The target is an outer membrane protein with a beta-barrel domain, from Flavobacteriales.

Target sequence: MTKIILKAIFIFSLLFSFNETQAQVSVSYFGNSNNTKIGVGYDFNEKLWTELRIYSGTSLANTTAEAVLNYNFLRKEKFRTYVGGGIVVNNLNGIVVPVGVQFTPFENLNNFSFHIELQLMYEVDYEDTFVNGFGGIRYKFN

Starting minibinder sequence: NELERLKSKFTSTLKKLIKAIKKADDSPDDIPEEENEKQAAEIFGLFFEMMLQVEEINAEIKRLNQ

All structures and binding effects described here are computed predictions, not laboratory measurements.

In the model, does N58E, in the binder's second helix, tighten or loosen the complex? It loosens it. The binder's Asn58 hydrogen-bonds to the target's Asn132 and to the backbone of its Val131, whereas Glu58 only grazes target Phe130 and Val131. An amide can donate hydrogen bonds and a carboxylate cannot, which may explain the loss. The starting design remains the running best.

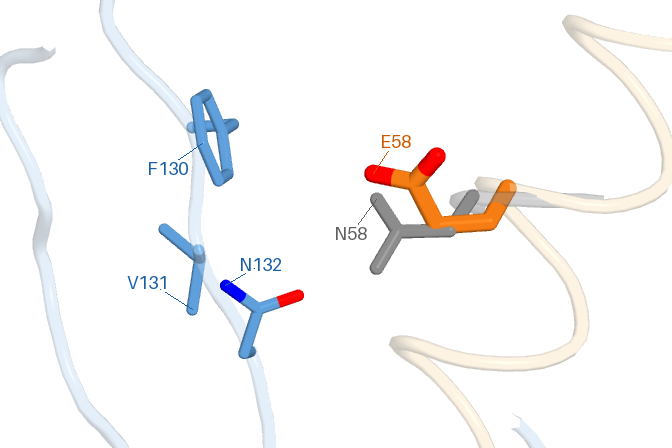
N58E is shown with the old side chain in gray, the new one in orange, and target Phe130, Val131 and Asn132 in blue. In every panel, a dashed line is a polar contact in that particular model; the text goes by what most predictions agree on, which may be fewer bonds.

Is the F47R variant predicted to bind the target worse? Yes, far worse. Midway along the second helix, the binder's Phe47 lies against target Val99, Gly100, Val101 and Ile116. With arginine there, the model finds no reliable placement for the binder. This nonpolar stretch of the barrel probably offers nothing to compensate for burying a charge, and Phe47 stays.

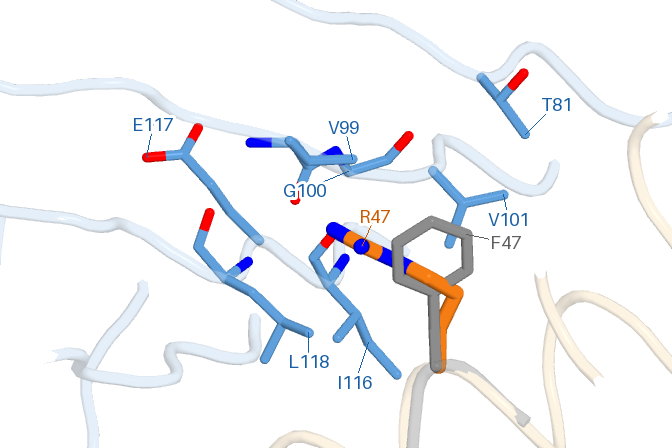
The F47R variant is laid onto the earlier design's pose, near target Val99, Gly100, Val101 and Ile116.

Is the D29Q variant a stronger binder in the model? No, it is predicted to bind about as well. Asp29, in the binder's loop, only brushes target Lys76, and Gln29 is similarly peripheral to target Arg75 and Lys76. Neither side chain seems to contribute much, and the mutation is not kept.

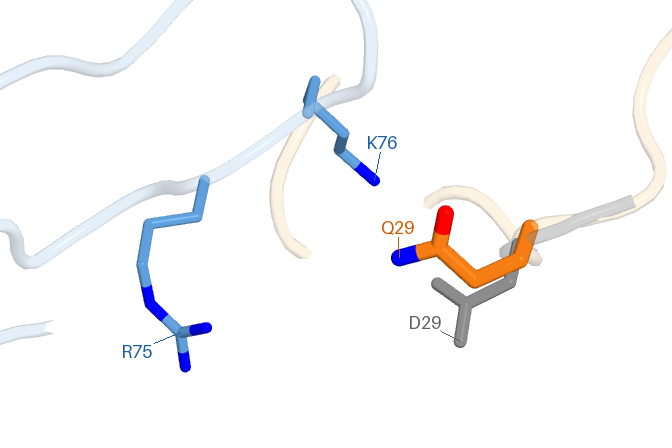
D29Q is shown beside target Arg75 and Lys76.

Does M50F, in the second helix, damage predicted binding? It does, severely. The binder's Met50 rests on target Leu118, while the variant has no trustworthy bound arrangement to inspect. Both side chains are hydrophobic, so shape is the likely difficulty: a rigid ring may not fit where flexible methionine does. Met50 stays.

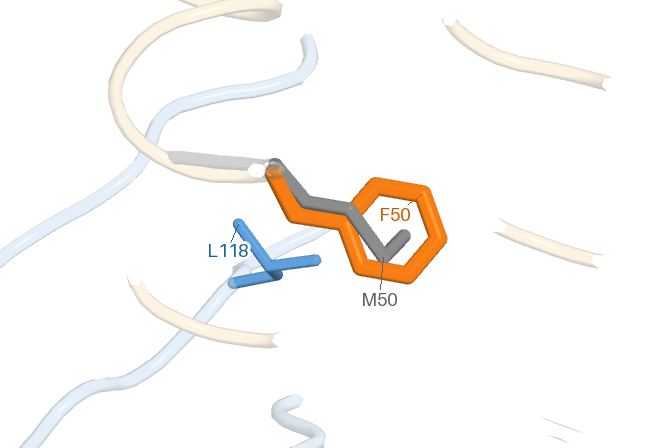
M50F is shown beside target Leu118.

Does V54I reduce predicted binding? No, it increases it. The binder's Val54, in the second helix, contacts target Val131 and Asn132. Ile54 keeps both and also reaches target Leu118, which the binder's Phe47 now touches too. The extra carbon plausibly fills a gap between helix and barrel while preserving valine's branched shape. This variant becomes the running best.

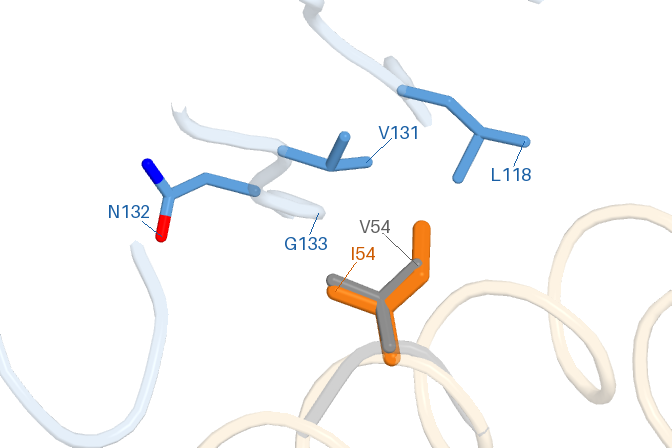
V54I is shown with target Leu118, Val131, Asn132 and Gly133.

Do I21A and I43L together tighten or loosen the modelled complex? They loosen it greatly. In the binder's first helix, Ile21 leans on target Phe73, but Ala21 loses that contact and scarcely reaches target Leu74. In the second helix, Leu43 meets target Phe79 just as Ile43 did. Nearby, binder Gln39 gains contact with that same ring, and binder Asn36 trades a hydrogen bond to target Glu77 for contact with target Lys78. Lost hydrophobic packing at position 21 is a likely cause, although this step does not separate the mutations. Both are dropped.

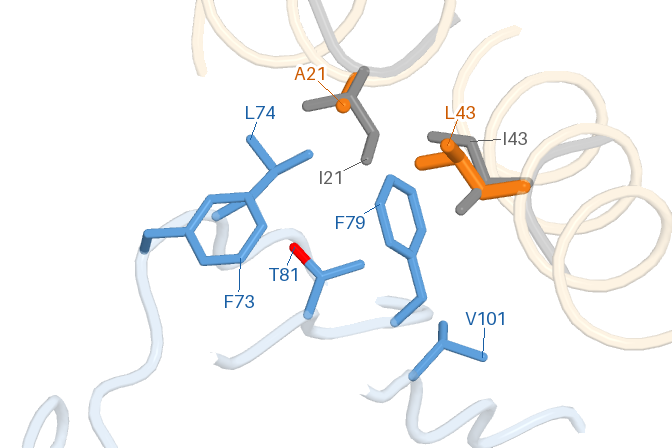
I21A and I43L are shown with target Phe73, Leu74 and Phe79.

Is the variant with S27Q and F47Q expected to bind worse? Yes, much worse. In the running best, the binder's loop residue Ser27 makes a backbone hydrogen bond to target Lys76, and its Phe47 covers the nonpolar patch around target Val101. The variant cannot be placed with confidence. A polar side chain at 47 is the natural suspect, given the arginine result, but S27Q may contribute. Neither is kept.

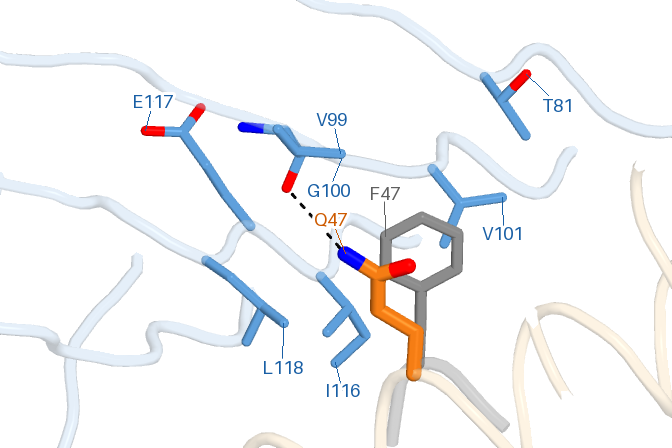
F47Q is shown with target Val99, Gly100, Val101, Ile116 and Leu118.

Is the A40G variant predicted to be a stronger binder? Yes, stronger. The binder's Ala40, in the second helix, sits against target Phe79 and Phe103, which Gly40 hardly touches. Elsewhere, binder Ala24 gains contact with target Phe79, and binder Glu33 and Asn36 settle against target Lys78. Binder Asn36 gives up its hydrogen bond to target Glu77, and binder Glu37 its packing and salt bridge with target Lys78. Removing a methyl group may let the neighbors sit more comfortably, though these mixed changes do not clearly explain the gain. A40G joins V54I in the running best.

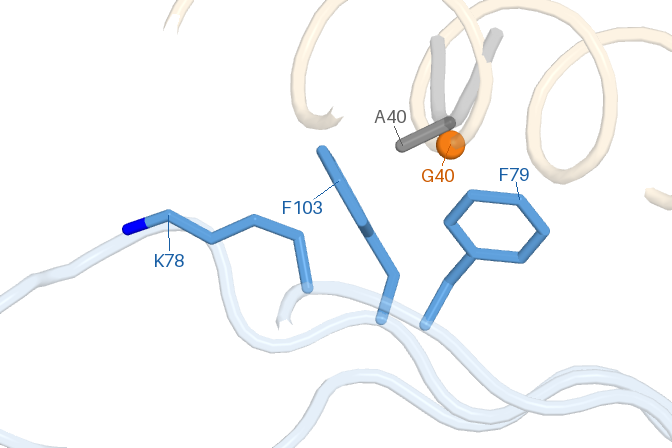
A40G is shown with target Lys78, Phe79 and Phe103.

Does N36D harm binding in the model? It doesn't; predicted binding is stable. Early in the second helix, the binder's Asn36 touches Lys78 in a target loop. Asp36 keeps that contact, lies against target Glu77 and hydrogen-bonds to its backbone. It also brings two negative charges close together, which may cancel the benefit. The running best is unchanged.

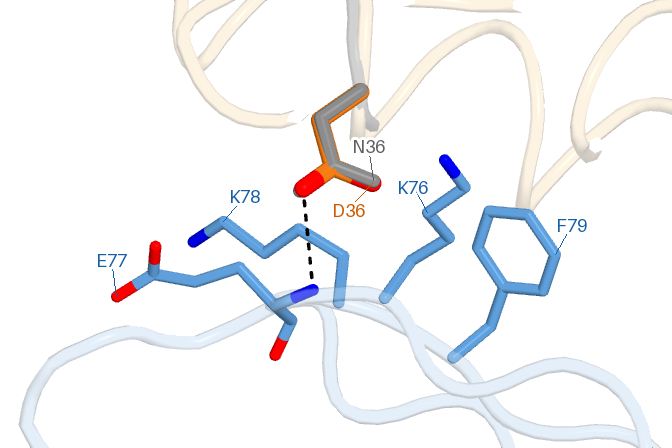
N36D is shown with target Lys76, Glu77, Lys78 and Phe79.

Does N58W reduce computed binding? Yes, sharply. Like Asn58, the binder's Trp58 hydrogen-bonds to the backbone of target Val131, and it adds contact with target Phe130. Binder Asn36 and Ile43 gain contacts too, but binder Ile54 loses target Leu118. The bulky indole may disturb how the helix sits on the barrel, at a cost the added contacts cannot repay. Asn58 stays.

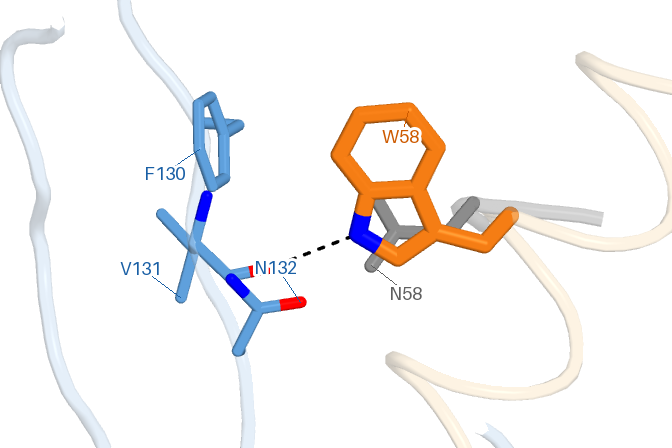
N58W is shown with target Phe130, Val131 and Asn132.

In the model, do N36E and E37L tighten or loosen the complex? They tighten it. Where the binder's Asn36 touched only target Lys78, Glu36 lies along the target from Lys76 to Phe79 and hydrogen-bonds to the backbones of Glu77 and Lys78, despite Glu77's like charge. The binder's Leu37 keeps the contact Glu37 had with target Phe103 and adds target Pro105, both suitable partners for a nonpolar side chain. A salt bridge between binder Asp29 and target Lys76 is lost. Either mutation or both could supply the gain, and both enter the running best.

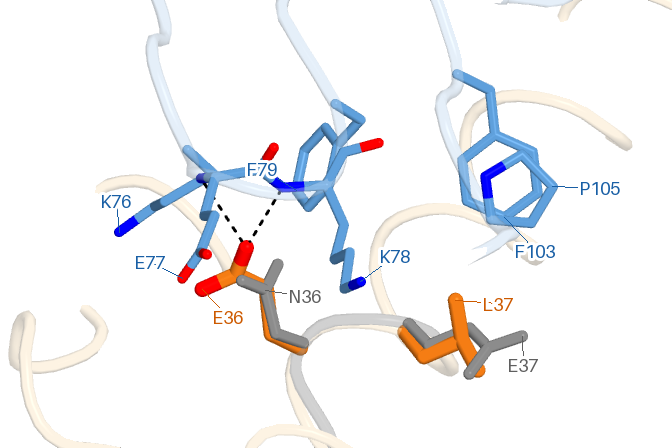
N36E and E37L are shown with target Lys76 through Phe79, Phe103 and Pro105.

Is the E36Y variant predicted to bind worse? Yes, worse. The binder's Tyr36 still touches target Lys76 and Glu77, but lacks Glu36's backbone hydrogen bonds and its contacts with target Lys78 and Phe79. Binder Ala24 also parts from that phenylalanine. Glutamate's fit along the loop apparently matters more than relief from charge repulsion, and Glu36 stays.

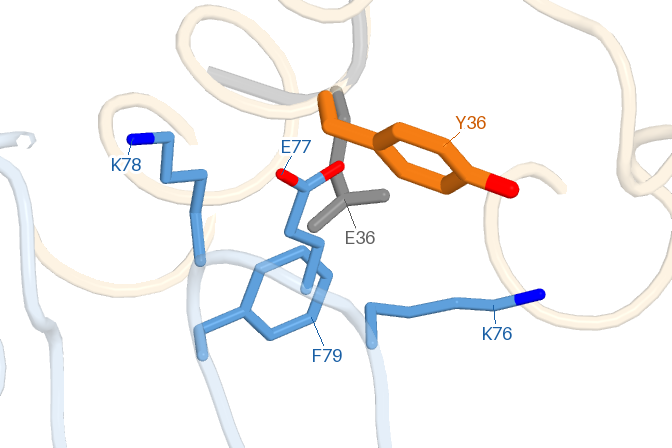
E36Y is shown with target Lys76, Glu77, Lys78 and Phe79.

Is the variant with L37E and G40A a stronger binder in the model? No, it is predicted to be weaker. Both mutations restore starting residues. The binder's Glu37 forms a salt bridge with target Lys78 in place of leucine's packing against target Phe103 and Pro105. Binder Ala40 again meets target Phe79 and Phe103, but binder Ala24 and Glu36 lose the former, and binder Ala41 the latter. This fits the idea that the methyl group holds its neighbors away, though the step cannot apportion the loss. Leu37 and Gly40 stay.

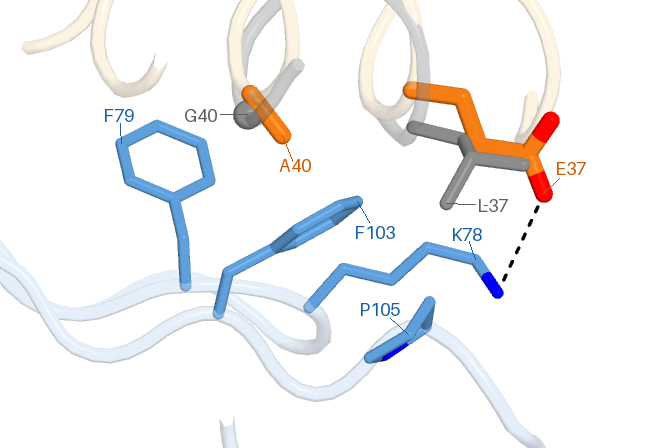
L37E and G40A are shown with target Lys78, Phe79, Phe103 and Pro105.

Does F48D, in the second helix, damage predicted binding? It doesn't; the prediction is about the same. The binder's Asp48 touches target Ile116, as Phe48 did. Binder Phe44 gains contact with target Val101, while binder Glu55 loses its hydrogen bond to target Ser33. Position 48 probably lies at the rim of the interface, where a charge can remain exposed. The mutation is not carried forward.

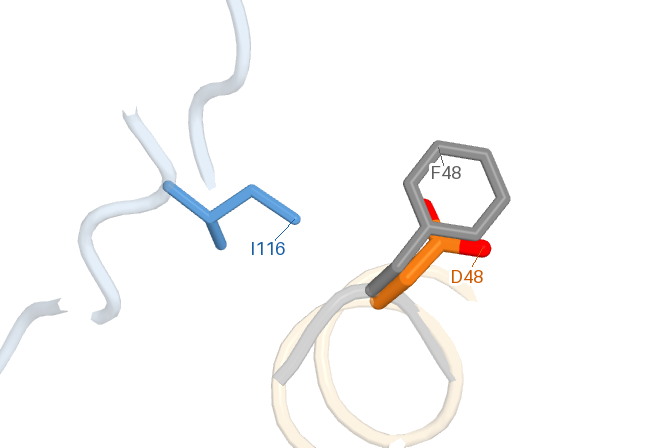
F48D is shown beside target Ile116.

Do I54M and E55T reduce modelled binding? Yes, they reduce it. The binder's Met54 contacts target Leu118, Val131 and Asn132, just as Ile54 does. Next to it, the shorter Thr55 loses Glu55's hydrogen bond to target Ser33 and finds no lasting partner. That bond also disappeared in the previous step without evident cost, so the contacts alone do not settle the cause; methionine's flexibility may matter too. Neither mutation is kept.

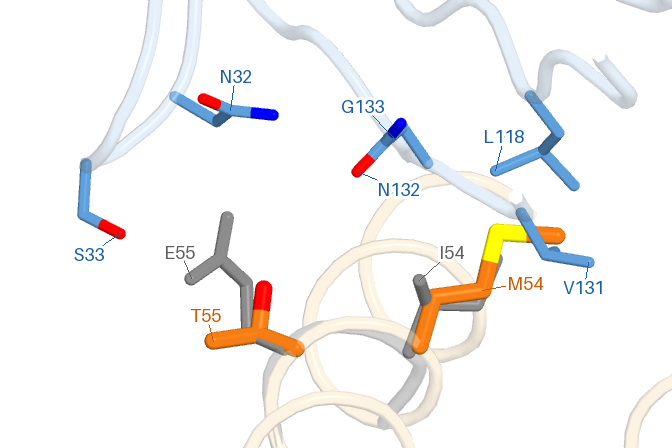
I54M and E55T are shown with target Ser33, Leu118, Val131 and Asn132.

Do F48I and N58W tighten or loosen the computed complex? They loosen it greatly. The binder's Ile48 preserves the contact with target Ile116. Its Trp58 again keeps the backbone hydrogen bond to target Val131 and reaches target Phe130, while binder Ile54 again loses target Leu118. Tryptophan is probably responsible, since it caused a large predicted loss on its own. Both mutations are set aside.

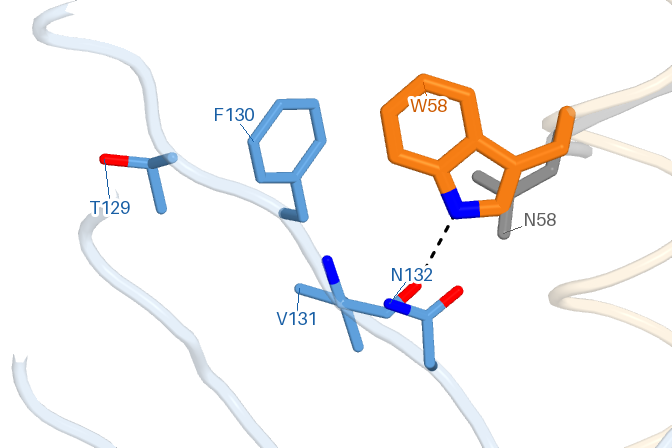
N58W is shown with target Thr129, Phe130, Val131 and Asn132.

Is the variant with F47V and M50A expected to bind worse? Yes, worse. The binder's Val47 retains target Val101, Ile116 and Leu118 but no longer reaches Val99 or Gly100, and its Ala50 only skims the target's Leu118, where methionine packed. New polar contacts, from binder Ser27 and Asp29 to target Lys76 and from binder Asn58 to target Asn132, do not make up the difference. The smaller side chains probably bury less nonpolar surface, though their separate costs are unknown. Neither is kept.

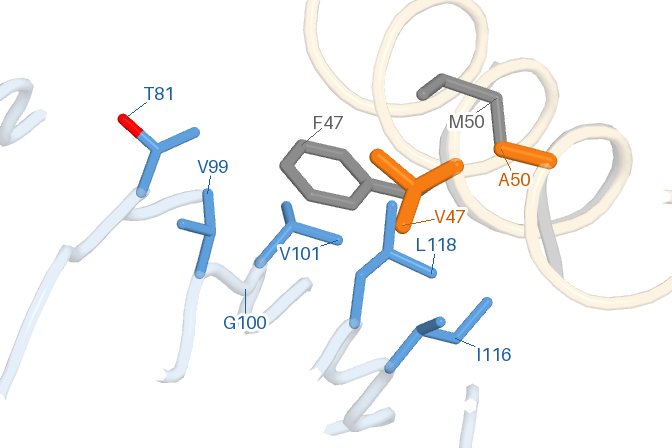
F47V and M50A are shown with target Val99, Gly100, Val101, Ile116 and Leu118.

The best design overall carries N36E, E37L, A40G and V54I. It is predicted to bind far better than the start, and its interface is modelled with confidence.

Final sequence: NELERLKSKFTSTLKKLIKAIKKADDSPDDIPEEEELKQGAEIFGLFFEMMLQIEEINAEIKRLNQ

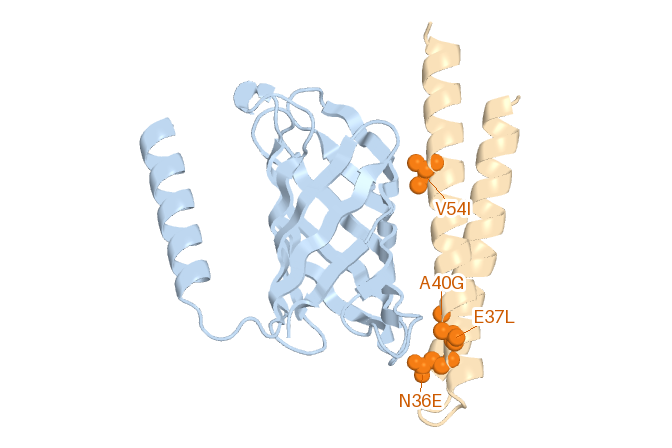
The whole final complex is shown with the target in pale blue, the binder in pale orange, and the side chains that differ from the start as orange spheres.

The predictions favor a binder that lays a hydrophobic helix face across the barrel's strands. At its center, Phe47 supplies a large nonpolar side chain for the patch around target Val99, Val101 and Ile116, while flexible Met50 and branched Ile54 cover target Leu118. The binder's Phe44 and Met51 extend this face, though neither is varied here, and its Ile21 and Ile43 meet target Phe73 and Phe79, respectively.

Toward the target's loops, the predictions favor glycine at binder position 40, along with the pairing of Glu36, which hydrogen-bonds to the target backbone, and nonpolar Leu37. At the other end, they favor a compact hydrogen-bonding asparagine at binder position 58. Binder positions 29 and 48 appear more tolerant. The predictions argue against arginine, and probably other polar residues, at 47, against shrinking 47 and 50 together, and against glutamate at 58. They also disfavor the aromatic rings tried at 36, 50 and 58, which suggests that even on this hydrophobic target, fit matters more than bulk.